Mutating a minibinder against an Hsp90 ATPase activator homologue

The target was the Activator of Hsp90 ATPase homologue 1/2-like C-terminal domain-containing protein from Weeksellaceae.

Target sequence: MKKLEFTIEINASAEKLWDVLWEDENYRNWTSTFIKGSYYKGELQEGNEILFLSPGEHGMFAVVEKMTPLKSMHFKHYGEVLDGVRQERTYDENAIEQYDLTETEVGTKLTVTINTEEEYITYFTNSFPRALNAIKEIAEK

Starting binder sequence: MKLTKKELLRIDYYAQFFDNHLADAASLNPDGEFSEEEIKQLIFFAKKLLDYVEKVYEKKKKEEQ

Every structure and binding outcome described here came from computation, not from experiment.

1. The mutation p.Phe17Ile, in binder helix 1, scored far below the starting design, which served as the first reference. Phenylalanine had packed against target Ile35, Tyr120 and Tyr123, whereas isoleucine only grazed Ile35 and Tyr123. The shorter, branched side chain probably could not fill this hydrophobic patch.

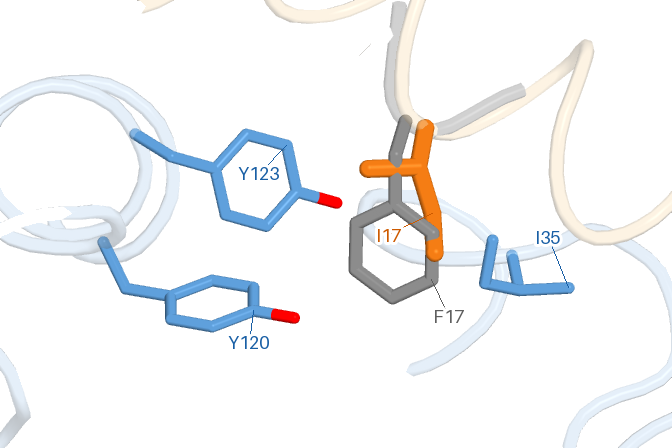
The p.Phe17Ile site, with the old side chain gray, the new one orange, and target Ile35, Tyr120 and Tyr123 blue. Dashes in these pictures mark polar contacts in a single prediction; the discussion ignores those that don't recur across predictions.

2. With p.Phe44Val, in helix 2, computed binding went up, and this design became the reference. Valine kept the ring's contact with target Glu119 but not Tyr120. Although some contacts elsewhere disappeared, binder Lys48 gained a salt bridge to Glu119, and binder Gln41 reached the Glu119 backbone and target Tyr123. Less bulk may have let the helix settle more favorably.

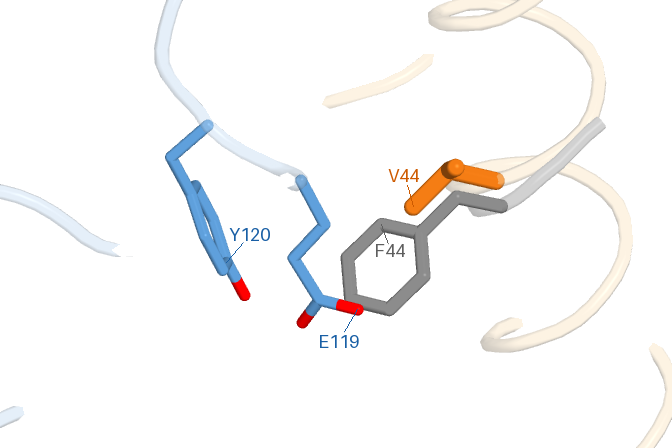
The p.Phe44Val site beside target Glu119 and Tyr120.

3. The predicted effect of p.Tyr13His, in helix 1, was negative. Tyrosine had rested against target loop residues Ser54 and His58; histidine kept the His58 contact and hydrogen-bonded to Ser54. That bond apparently did not make up for the larger ring's packing.

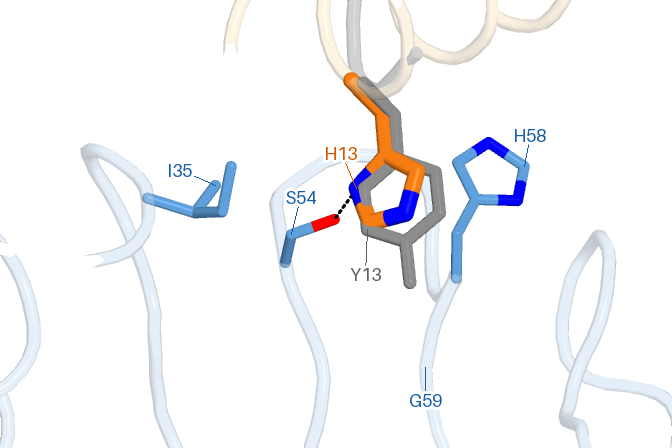
Target Ile35, Ser54, His58 and Gly59 around p.Tyr13His.

4. Computed binding went down sharply with p.Lys6Leu, in helix 1. Lysine had only brushed target Asp83, while leucine packed against target Leu82. The binder shifted, its Leu9 leaving target Pro55 and Gly56 for His58, Leu82 and Asp83. The new hydrophobic contact may have encouraged a poorer placement.

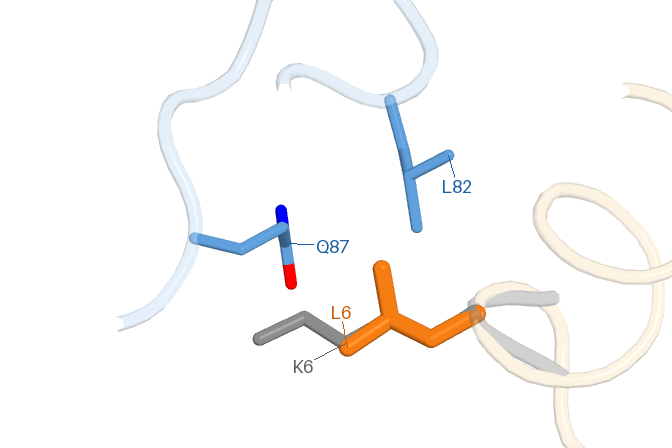
The p.Lys6Leu site near target Leu82 and Gln87, with the old binder superimposed on the new pose.

5. The helix 1 mutation p.Arg10Tyr scored below the reference. Arginine had lain against target His58 and Leu82 and formed a salt bridge with Asp83. Tyrosine packed against target Gly56 and His58 and hydrogen-bonded to the Gly56 and Asp83 backbones. A rigid ring perhaps suited these loops less than a flexible polar chain.

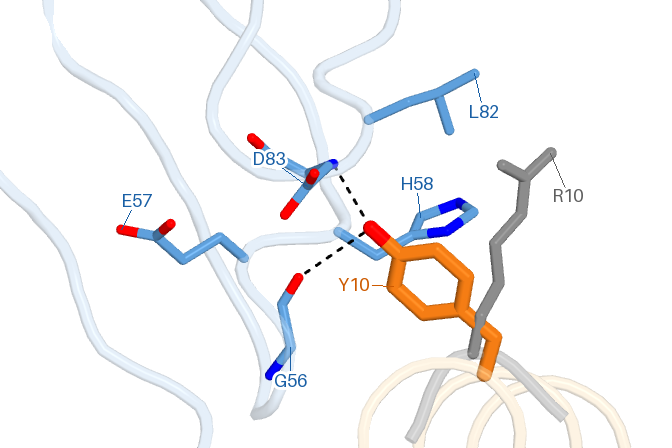
The p.Arg10Tyr site with target Gly56, His58, Leu82 and Asp83.

6. For p.Glu38Met, in helix 2, the predicted effect was negative. Both side chains merely skimmed target Thr122 and Asn126. Binder His21 and Asp24 gained packing, while binder Gln41 lost a hydrogen bond to the target Tyr123 backbone. These mixed changes offered no clear explanation.

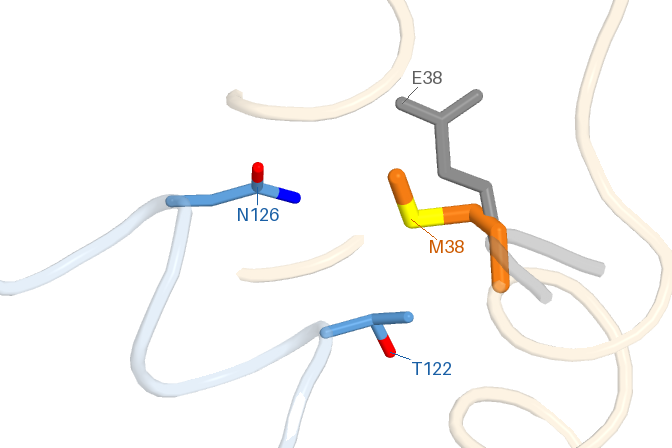
Target Thr122 and Asn126 near p.Glu38Met.

7. The mutation p.Tyr13Thr sent computed binding steeply down. Threonine touched target Ile35 in place of Ser54 and His58, and binder Arg10 lost contact with target Leu82. Threonine was probably too short to reach the loop that both tyrosine and histidine had engaged.

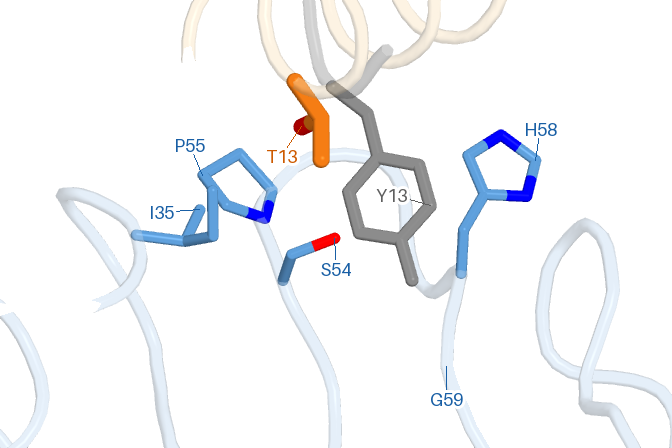
The p.Tyr13Thr site with target Ile35, Ser54 and His58.

8. The design carrying p.Val44Ala scored below the reference. Valine had packed against target Glu119, but alanine made no lasting target contact. Together with trial 2, this suggested a preference for intermediate size: enough to reach Glu119, without the bulk of phenylalanine.

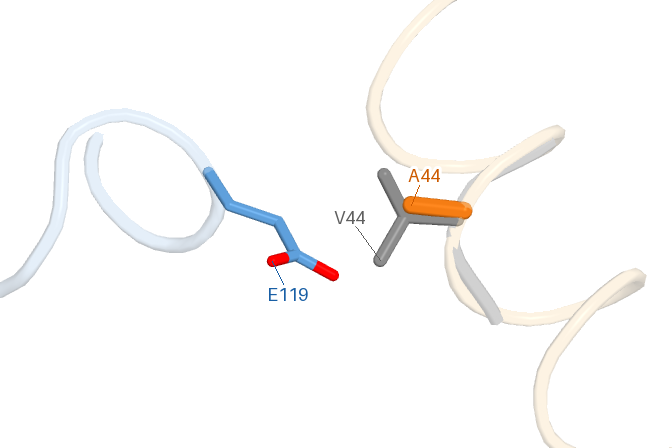
Target Glu119 beside p.Val44Ala.

9. Computed binding went down with p.Lys48Phe, in helix 2. A salt bridge to target Glu119 gave way to packing against target Tyr120. A wholly nonpolar ring may have been a poor neighbor for the acidic side chain.

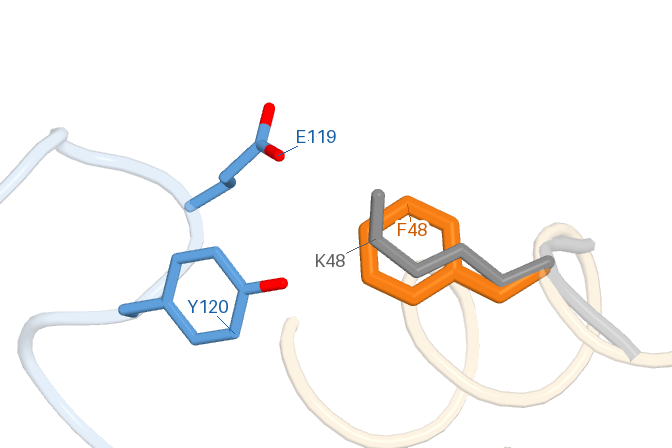
The p.Lys48Phe site with target Glu119 and Tyr120.

10. The predicted effect of p.Arg10Gln was positive, and it joined p.Phe44Val in the new reference. Glutamine gave up arginine's contact with target Leu82, kept His58, and replaced the Asp83 salt bridge with a hydrogen bond. It also packed against target Gly56 and bonded to its backbone, while binder Lys6 gained packing there and a salt bridge to target Glu57. The slim amide probably linked the two loops more comfortably than arginine or tyrosine.

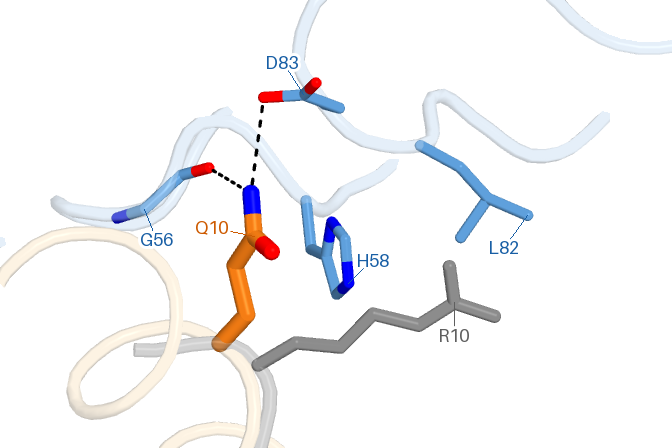
Target Gly56, His58, Leu82 and Asp83 around p.Arg10Gln.

11. In helix 1, p.Asp24Trp scored below the new reference. Aspartate had touched target Asn126 and formed a salt bridge with Arg130; tryptophan lay across target Tyr123, Ser127 and Arg130. The added surface apparently did not compensate for the lost charge pairing.

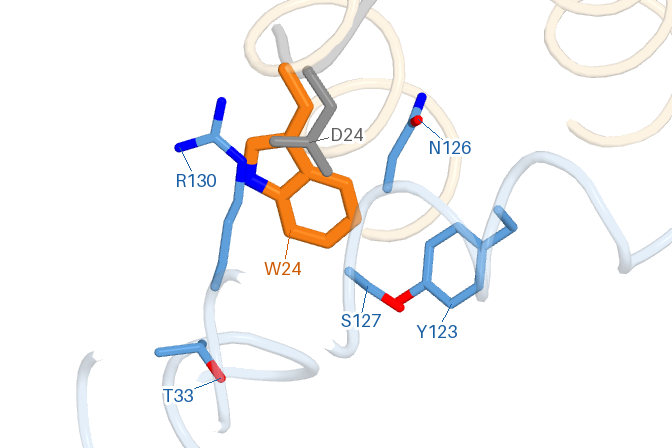
The p.Asp24Trp site with target Tyr123, Asn126, Ser127 and Arg130.

12. The mutation p.Tyr13Leu had a strongly negative predicted effect. In this reference, tyrosine spanned target Ile35, Ser54 and His58, but leucine retained only Ile35, much like threonine. Hydrophobicity alone seemed insufficient, since only the aromatic residues tried here held onto Ser54 and His58.

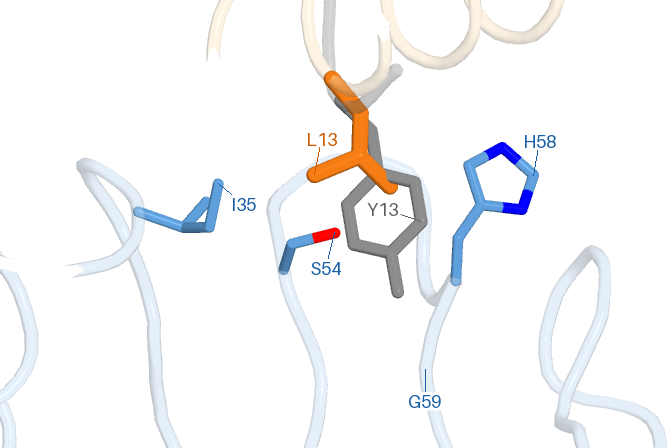
Target Ile35, Ser54, His58 and Gly59 around p.Tyr13Leu.

13. With p.Phe45Tyr, in helix 2, computed binding went far down. Both rings packed against target Tyr120 and Tyr123, although binder Gln41 lost its bond to the Tyr123 backbone. The contacts hardly explained so large a drop; burying a hydroxyl without a partner was one possible cost.

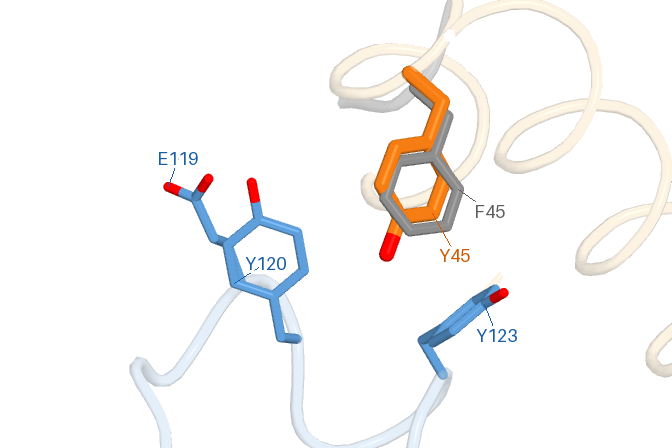
The p.Phe45Tyr site with target Glu119, Tyr120 and Tyr123.

14. Repeated on the updated reference, p.Phe17Ile scored below it. Isoleucine kept phenylalanine's contact with target Ile35 but lost Tyr123, and binder Tyr52 lost a hydrogen bond to target His58. The penalty was smaller than in trial 1, but again suggested that the ring's reach mattered.

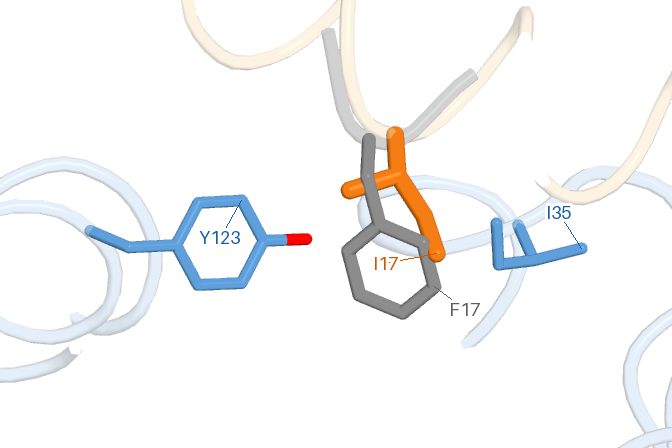
Target Ile35 and Tyr123 beside p.Phe17Ile.

15. The predicted effect of p.Glu38Arg was large and negative. Glutamate had grazed target Thr122 and Asn126, and arginine grazed only Thr122. Among other rearrangements, binder Gln41 lost its hold on target Tyr123. As with methionine, the cost may have been indirect, because the direct contacts did not account for it.

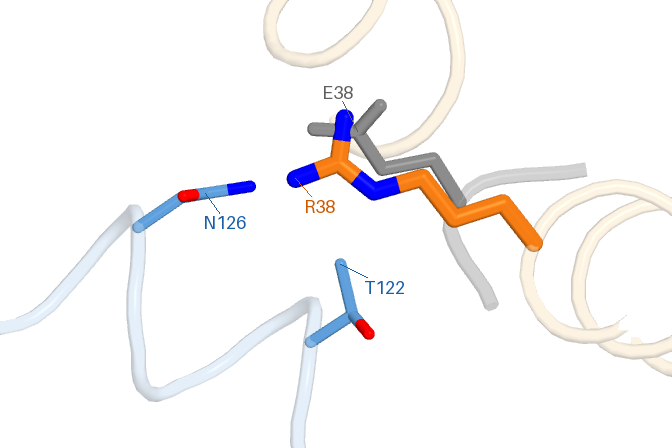
The p.Glu38Arg site near target Thr122 and Asn126.

16. The mutation p.Gln10Leu scored far below the reference. Leucine still touched target His58 but could not form glutamine's hydrogen bonds to Gly56 and Asp83, and binder Lys6 lost its salt bridge to target Glu57. Since leucine and glutamine are similar in size, polarity was the likely difference.

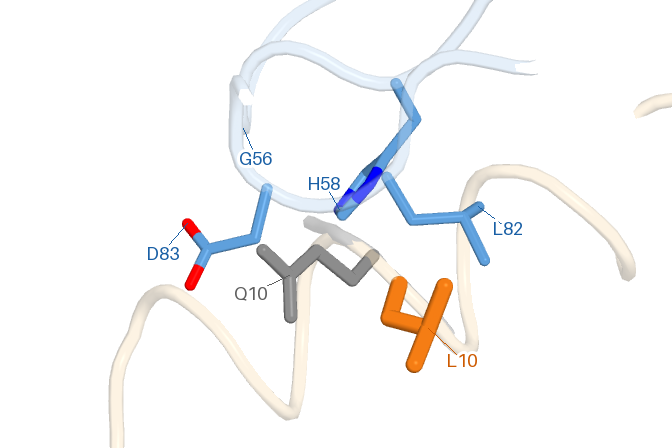
Target Gly56, His58, Leu82 and Asp83 around p.Gln10Leu.

17. Computed binding went down after p.Asp24Gly. Glycine lacked aspartate's packing against target Asn126 and its salt bridge to Arg130, leaving only faint contact. With both a larger and a smaller replacement disfavored, the carboxylate appeared useful, though glycine may also have loosened the helix.

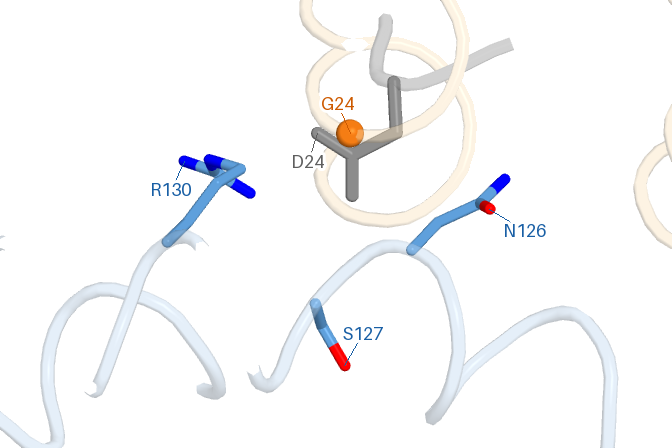
The p.Asp24Gly site with target Asn126, Ser127 and Arg130.

18. The mutation p.Lys48His left computed binding essentially unchanged and was not kept. Histidine lost the salt bridge to target Glu119 and only brushed that residue and Tyr120. The bridge therefore seemed dispensable, and the phenylalanine penalty in trial 9 more likely reflected bulk or missing polarity.

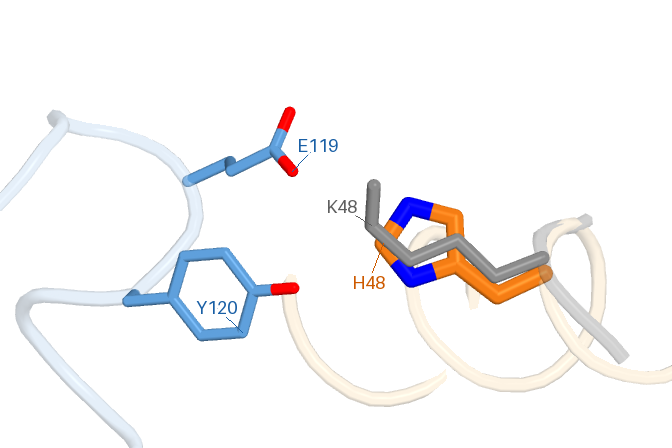
Target Glu119 and Tyr120 beside p.Lys48His.

The best design was the reference from trial 10, carrying p.Arg10Gln and p.Phe44Val. It scored far above the start, and its interface was predicted with confidence.

Final binder sequence: MKLTKKELLQIDYYAQFFDNHLADAASLNPDGEFSEEEIKQLIVFAKKLLDYVEKVYEKKKKEEQ

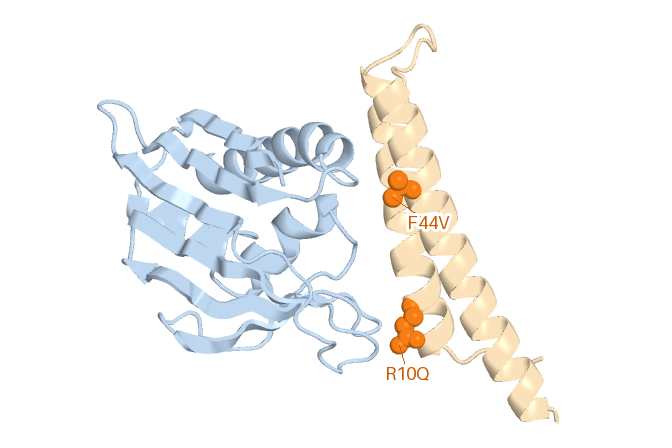
The final complex, with the target pale blue, the binder pale orange, and the side chains from p.Arg10Gln and p.Phe44Val as orange spheres.

Against this target, the predictions favored an aromatic core on the binder: Tyr13 across target Ile35, Ser54 and His58, Phe17 against Ile35 and Tyr123, and Phe45 against Tyr120 and Tyr123. Around it, they favored an amide at binder position 10 to link target Gly56 and Asp83, an acid at 24 facing target Arg130, and a modest hydrophobic side chain at 44 beside target Glu119. Binder position 48 accepted lysine or histidine. The predictions disfavored shrinking the core rings, adding a hydroxyl at 45, placing nonpolar residues at 6, 10 or 48, and replacing binder Glu38 with methionine or arginine, despite its marginal contact with the target.